Interviewer: What is the target, and where does the binder sit?

Designer: It is a VOC family protein from Streptomyces. A nanobody is modelled against a site made of strands, neighbouring loops and parts of helices.

Interviewer: The target sequence is: MTILKTYARLWTDSLDGALPLLRELTGAEPDLRLGFEAVELAAIGDFLVIAGPAEERATYAHASATVVVDDLDACQATLTASGATLTTPLAAGPTGRFLYARHADGAEVEYVEWVPELVQRIIRP

The starting nanobody is: EVQLLESGGGEVQPGGSLRLSCAASGFTFSDNSMHWYRQAPGKQREWVSTIGNVGTTRYASSVKGRFTISRDNAKNTLYLQMSSLRAEDTAVYYCAKSEFDFFELKAVYYWGQGTLVTVKP

Computed backbone of the complex, before any changes:
Amino acid sequence: MTILKTYARLWTDSLDGALPLLRELTGAEPDLRLGFEAVELAAIGDFLVIAGPAEERATYAHASATVVVDDLDACQATLTASGATLTTPLAAGPTGRFLYARHADGAEVEYVEWVPELVQRIIRP
Amino acid sequence: EVQLLESGGGEVQPGGSLRLSCAASGFTFSDNSMHWYRQAPGKQREWVSTIGNVGTTRYASSVKGRFTISRDNAKNTLYLQMSSLRAEDTAVYYCAKSEFDFFELKAVYYWGQGTLVTVKP
């Protein structure tokens, strides 16, 4: 099991308001930009920006990071053996599989396994 | 061809209940997350609720506790049970399916024609 990418999560009112600074700081354009429920998401550099009305984006504020792994089953086994609990059990989405885990120390993180096409496009171009 | 057909809209008194249905065809229903959106006159379409392929549900804060999303994979049908309805719930309600476009790296949505829910003053 290998961590392929780690995103720091940022919460904001709008992507268009947040992206100019992040483009300047990272020197990059967003790798991924999509609407999801009541929020918009953008991956830029090592940031995952979650934009929307404060009440709606608060739903995502419990997790501090999104970590892309190559083997989510192995990741889940390691987390569970360490005393972590799954706050969202393994689920499937359009870009791959994901779960949320609260580590024994209280930190909460989203772990994701992207489909091979997305890994090739963003991680290993 | 993806087809989504909503039904069950109508007029209701404040505090009342309605159940919306969405008949789906043209894709593998059980493999897909399904969504409800709504659009009030003069406003932008807003997300209401989502149910994942394994049954995980999420709700907009404005409807949490009053609306229940469900699905029947054997009938390819999505449902929205609405209760404690308020005037602010008046809108056209849309069933939606999303998929990921790997060429554009973005979500693509497919919409039904909508069903009107009117909560009388």
């Amino acid at each position: 099991m290998t961590i392929l990418k780690t995103y720091a999560r940022l919460w904001t009112d709008s992507l268009d308001g947040a992206l100019p600074l992040l483009r300047e700081l990272t020197g990059a354009e967003p790798d991924l930009r999509l609407g999801f429920e009541a929020v918009e998401l953008a991956a830029i550099g090592d940031f995952l920006v979650i934009a929307g009305p404060a009440e709606e984006r608060a739903t995502y504020a419990h997790a501090s990071a999104t970590v892309v792994v190559d083997d989510l089953d192995a990741c889940q086994a390691t987390l569970t053996a360490s005393g972590a609990t799954l706050t969202t059990p393994l689920a499937a989405g359009p870009t791959g599989r994901f779960l949320y885990a609260r580590h024994a120390d209280g930190a909460e993180v989203e772990y994701v396994e992207w489909v091979p096409e997305l890994v090739q496009r963003i991680i290993r171009p | 061809e993806v087809q989504l057909l909503e039904s069950g809209g109508g007029e209701v008194q404040p505090g009342g209940s309605l159940r919306l249905s969405c008949a789906a065809s043209g894709f593998t229903f059980s493999d897909n997350s399904m969504h409800w959106y709504r659009q009030a006159p003069g406003k932008q379409r807003e997300w209401v609720s989502t149910i994942g392929n394994v049954g995980t549900t999420r709700y907009a804060s404005s409807v949490k506790g009053r609306f229940t999303i469900s699905r029947d994979n054997a009938k390819n049908t999505l449902y929205l049970q609405m209760s404690s309805l308020r005037a602010e719930d008046t809108a056209v309600y849309y069933c939606a399916k999303s998929e990921f476009d790997f060429f554009e790296l973005k979500a693509v949505y497919y919409w039904g024609q909508g069903t009107l829910v009117t909560v009388k003053p």

How should we read the variants?

Designer: All structures and binding outcomes here are computed, and none is measured. Each round is compared with the running best. Numbering runs sequentially along each chain, without an antibody scheme.

Interviewer: What does L105Y do in the binder's CDR3 loop?

Designer: It is predicted to bind more weakly. Binder Leu105 rests against target Arg121, while the tyrosine variant cannot be placed reliably. The ring may be too bulky, but that is an inference.

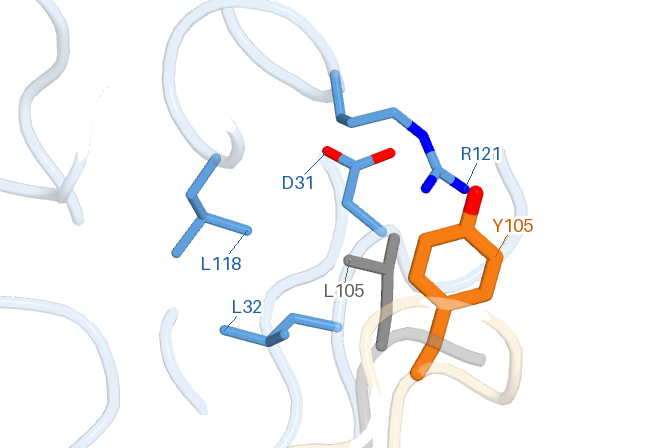
L105Y is overlaid on the earlier pose, with the old side chain gray, the new one orange, and target Asp31, Leu32, Leu118 and Arg121 blue. Dashes in these pictures mark polar contacts in a single prediction; the text counts only contacts that most of the models share.

Interviewer: And Y109R, further along that loop?

Designer: It comes out behind in the prediction. Binder Tyr109 only grazes target Gly35 and Phe36, and with arginine the binding arrangement is uncertain. Such light contacts do not explain the loss.

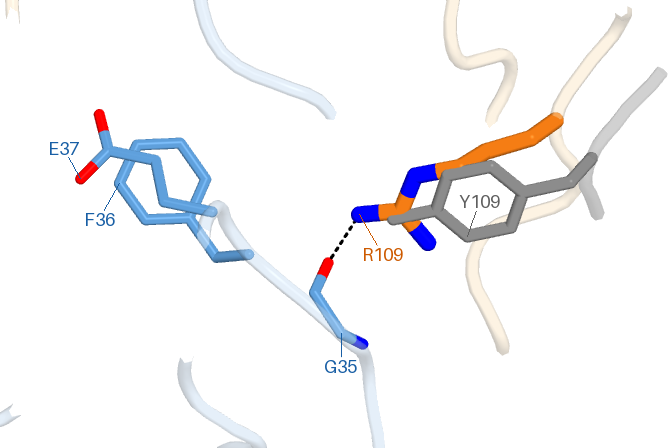
Y109R is shown beside target Gly35, Phe36 and Glu37.

Interviewer: What about F100T, also in CDR3?

Designer: Predicted affinity is lower. Binder Phe100 nestles among target Leu32, Pro94, Thr95 and Leu118, and the threonine variant has no dependable placement. A small, polar side chain probably cannot cover this largely nonpolar patch.

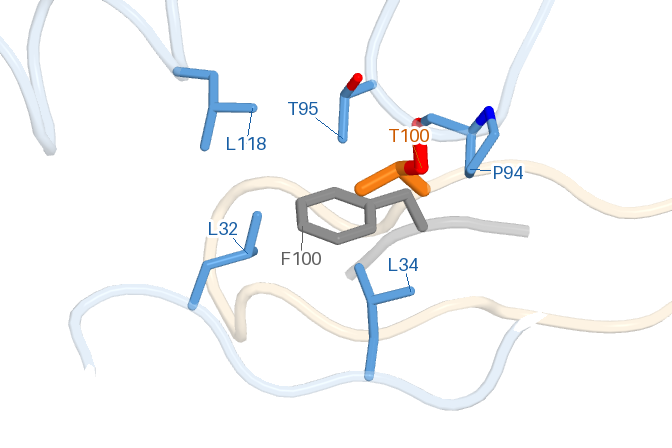
F100T appears among target Leu32, Leu34, Pro94, Thr95 and Leu118.

Interviewer: How does the nearby F103D fare?

Designer: It is predicted to be harmless, without helping. Either side chain just brushes target Arg121, so the ring seems to contribute little. Hydrogen bonds appear from binder Asn53 to the target's Ala92 backbone and from binder Arg58 to target Thr59, but the mutation is not kept.

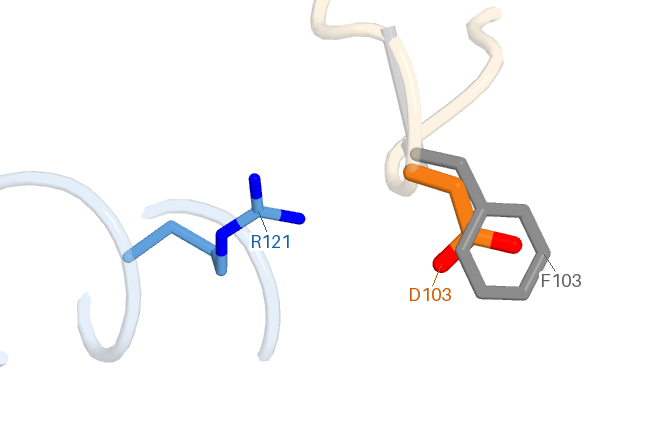
F103D is drawn with target Arg121.

Interviewer: What happens with T50N in CDR2 together with F100Q?

Designer: Predicted binding is weaker. Beforehand, binder Thr50 lightly touches target Glu37 and binder Phe100 occupies its nonpolar patch; afterwards there is no trustworthy complex to inspect. A polar residue at 100 is a plausible cause, given F100T, but this round cannot separate the mutations.

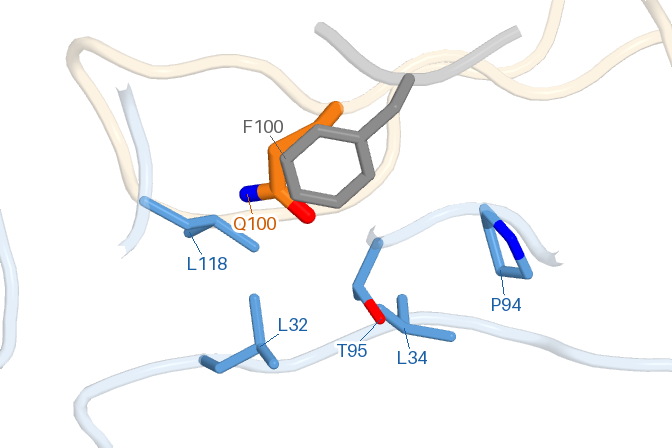
F100Q is shown with target Leu32, Leu34, Pro94, Thr95 and Leu118.

Interviewer: Back at position 105, what does L105I do?

Designer: Predicted affinity is about the same. Isoleucine keeps leucine's contact with target Arg121 and adds Leu32, while target Leu34 trades binder Ala107 for Phe100. A similarly sized aliphatic side chain seems to serve equally well, and leucine stays.

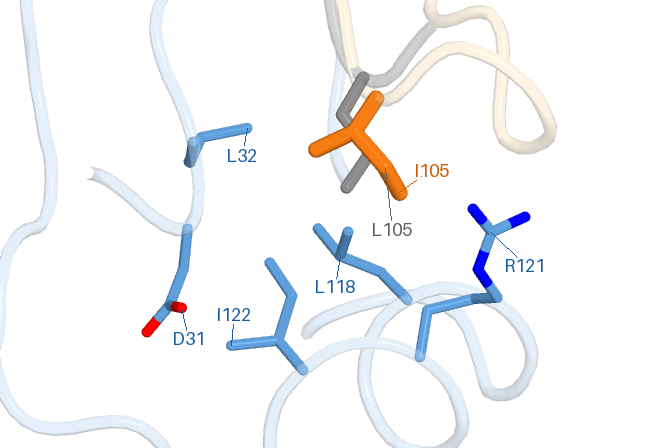
L105I appears with target Asp31, Leu32, Leu118, Arg121 and Ile122.

Interviewer: And N53D in CDR2?

Designer: It comes out level in the prediction. Asparagine and aspartate both skim target Ala92, so the added charge apparently has little to act on.

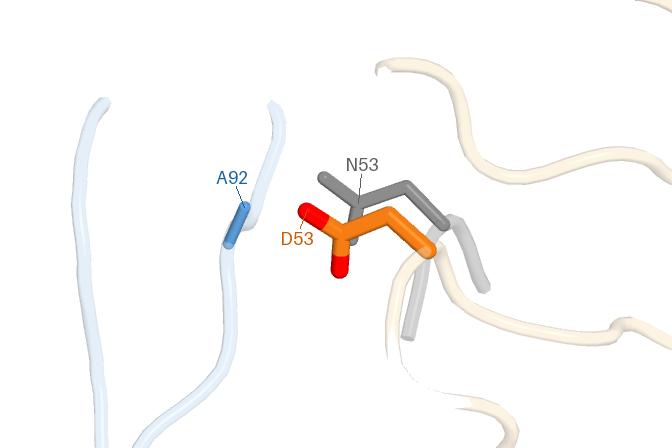
N53D is drawn beside target Ala92.

Interviewer: What about K106Q in CDR3?

Designer: Predicted binding is essentially unchanged. Lysine and glutamine each make only glancing contact with target Arg33, suggesting there is little repulsion to relieve. The starting design remains the running best.

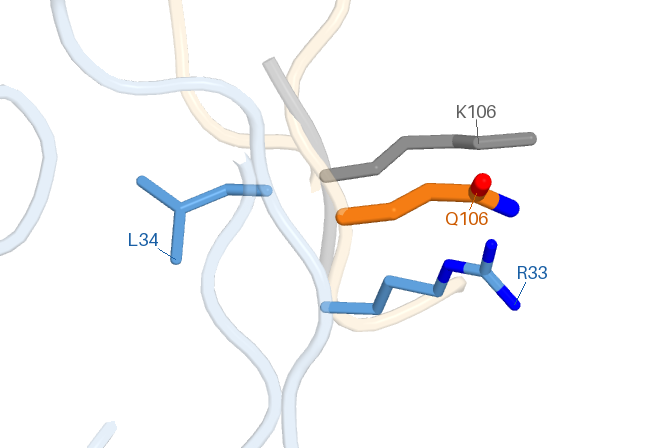
K106Q is shown near target Arg33 and Leu34.

Interviewer: How do S98Y and A107V fare together in CDR3?

Designer: The pair is predicted to bind far more tightly, and both enter the running best. Binder Ser98 has no consistent target contact, whereas tyrosine just reaches target Phe36. Valine at 107 keeps alanine's contact with target Leu34 and adds Pro94.

Elsewhere, binder Thr50 gains a hydrogen bond to target Glu37, and binder Asn53 gains one to the target's Ala92 backbone. Binder Phe100 picks up target Leu34, while binder Arg58 loses its close packing against Glu37. The larger side chains plausibly cover the nonpolar surface more fully, but neither mutation can take the credit alone.

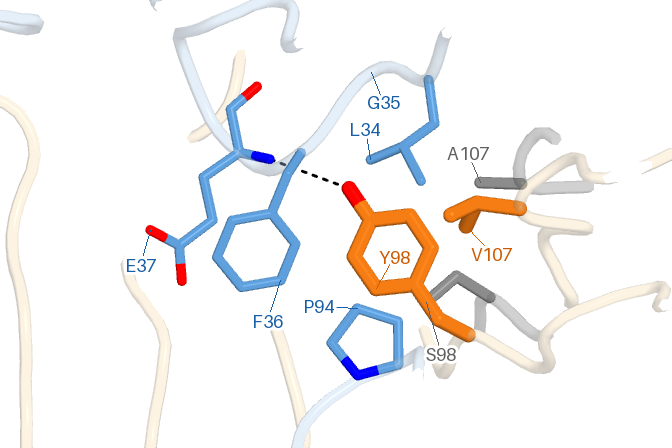
S98Y and A107V appear with target Leu34, Gly35, Phe36, Glu37 and Pro94.

Interviewer: What does F102I do on that background?

Designer: It is predicted to be helpful and is carried forward. Binder Phe102, in CDR3, lies against target Val115, Glu117 and Leu118, with a hydrogen bond from its backbone to target Arg121. Isoleucine retains all of this except the Val115 contact. It may fit the helix more comfortably, though the contacts alone do not explain the gain.

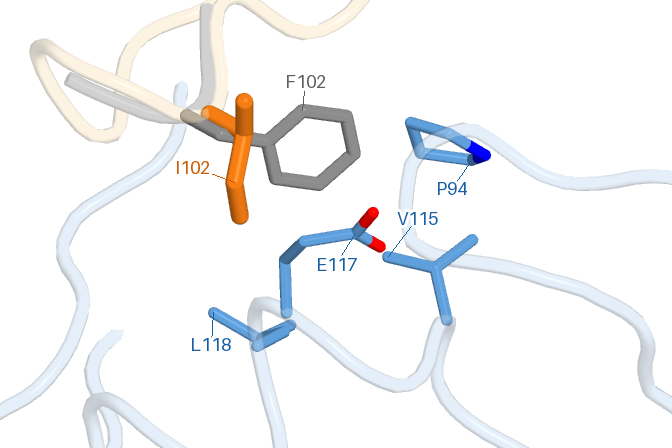
F102I is drawn with target Pro94, Val115, Glu117 and Leu118.

Interviewer: And Y98R?

Designer: Predicted binding is much weaker, so tyrosine stays. In the running best, binder Tyr98 now sits against target Phe36 and Pro94. Arginine keeps only Phe36, and the hydrogen bond from binder Asn53 to the target's Ala92 backbone disappears. An aromatic ring probably suits those nonpolar rings better than a flexible, charged chain does.

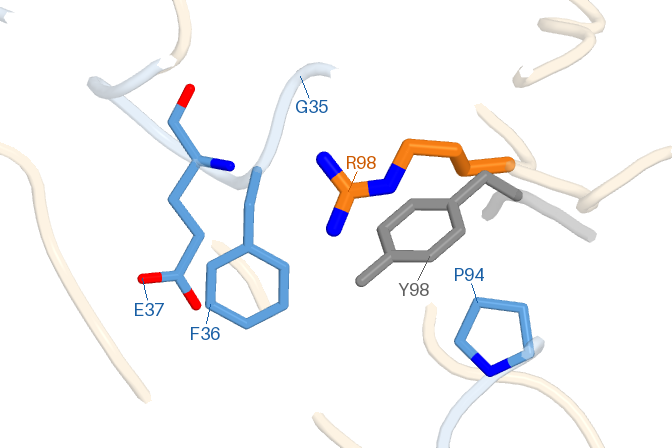
Y98R is shown beside target Gly35, Phe36, Glu37 and Pro94.

Interviewer: What happens with V107L?

Designer: It comes out ahead in the prediction and joins the running best. At this stage binder Val107 leans only on target Leu34, while leucine reaches Pro94 too. Binder Phe100 meanwhile gives up Pro94 and gains target Leu32. The longer side chain seems better able to span the gap between the target's strand and loop.

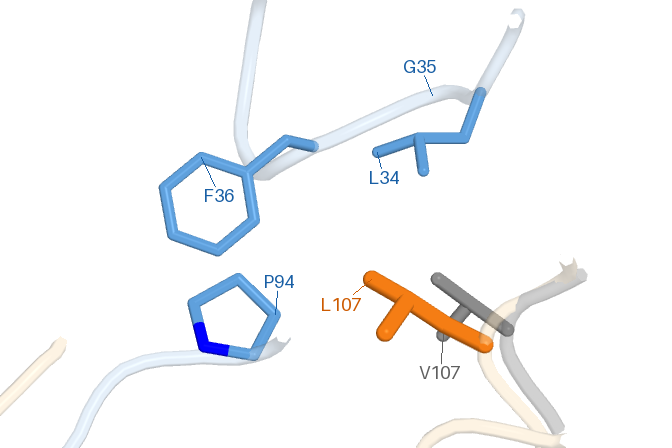
V107L appears with target Leu34, Gly35, Phe36 and Pro94.

Interviewer: How about F100V combined with L105G?

Designer: The combination is predicted to be harmful. Binder Phe100 contacts target Leu32 and Leu118, whereas valine merely grazes Pro94. Glycine at 105 loses leucine's packing against target Leu32 and Arg121, forming a backbone-to-backbone hydrogen bond with target Arg33 instead.

Binder Leu107 also gains target Phe36, and binder Tyr109 hydrogen-bonds to the target's Gly35 backbone. These additions apparently fail to repay the lost nonpolar bulk, although each mutation's share is unknown. Neither is kept.

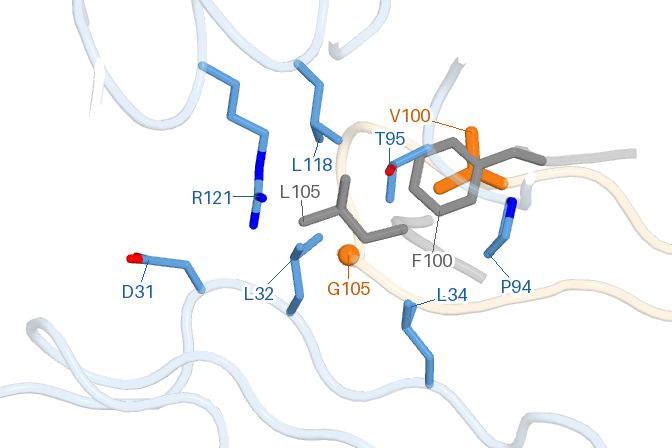
F100V and L105G are drawn with target Leu32, Leu34, Pro94, Leu118 and Arg121.

Interviewer: And N53D combined with F100L?

Designer: Predicted affinity holds about steady, and the running best is unchanged. Aspartate keeps asparagine's packing against target Ala92 and the hydrogen bond to its backbone, and adds Ala91. Leucine at 100 retains target Leu118 but loses Leu32, while the backbone of binder Phe103 gains a hydrogen bond to target Arg121. Leucine may be large and nonpolar enough to stand in for phenylalanine, at least in this pairing.

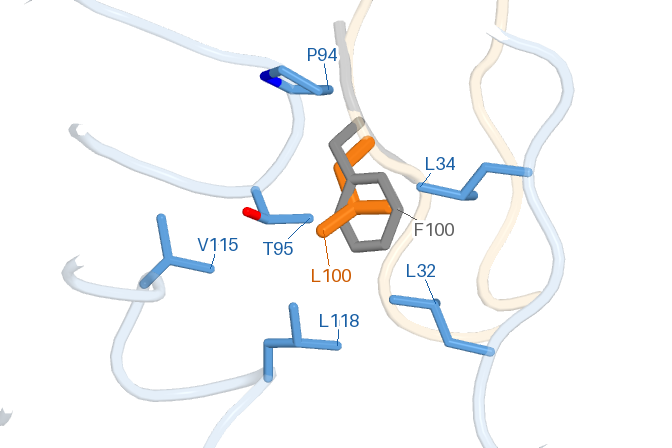
F100L is shown among target Leu32, Leu34, Pro94, Thr95, Val115 and Leu118.

Interviewer: What does R58D do in CDR2?

Designer: It is predicted to bind more weakly, so arginine stays. Binder Arg58 lies against target Glu37 and forms a salt bridge with it, whereas aspartate puts a negative charge beside that glutamate. Trading attraction for repulsion likely outweighs a new contact between binder Thr56 and target Pro89.

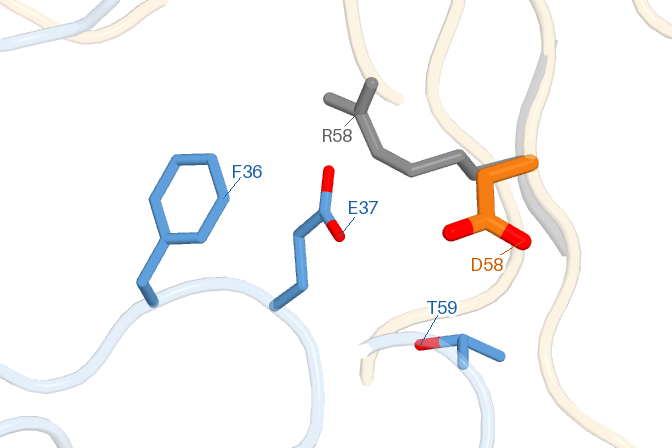
R58D appears beside target Phe36, Glu37 and Thr59.

Interviewer: Which design ranks highest overall?

Designer: The one carrying S98Y, F102I and A107L. Its predicted binding is far stronger than the starting design's, and its interface is modelled with confidence.

Its sequence is: EVQLLESGGGEVQPGGSLRLSCAASGFTFSDNSMHWYRQAPGKQREWVSTIGNVGTTRYASSVKGRFTISRDNAKNTLYLQMSSLRAEDTAVYYCAKYEFDIFELKLVYYWGQGTLVTVKP

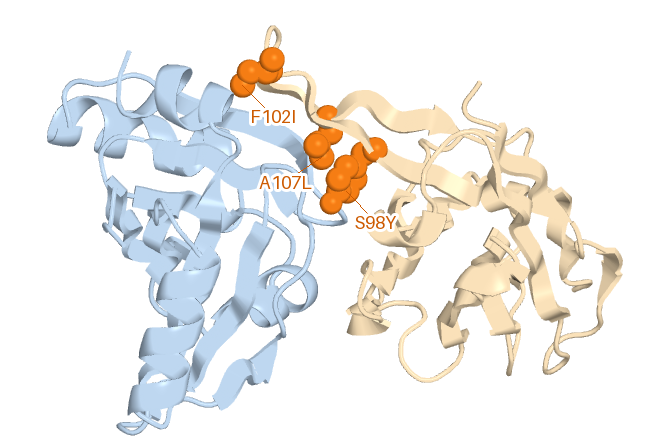
The whole final complex shows the target in pale blue and the binder in pale orange, with S98Y, F102I and A107L as orange spheres.

Interviewer: So what does this target want from a binder?

Designer: The predictions favor a CDR3 that covers its nonpolar surface. That means an aromatic residue at binder position 98 against target Phe36 and Pro94, and leucine at 107 across target Leu34 and Pro94. Position 100 suits phenylalanine, or perhaps leucine, near target Leu118. Isoleucine is preferred to phenylalanine at 102, beside target Glu117 and Leu118, while 105 takes leucine or isoleucine against target Leu32 and Arg121.

Around that core, they favor binder Arg58 opposite target Glu37. The modelled interface also has hydrogen bonds from binder Thr50, Asn53 and Ser61 to target Glu37, Ala92 and Glu56 respectively. Binder Trp47 rests against target Glu37 and Ala38, though no round tests it.

The predictions argue against small or polar residues at binder position 100, arginine at 98 or 109, tyrosine at 105, and a negative charge at 58.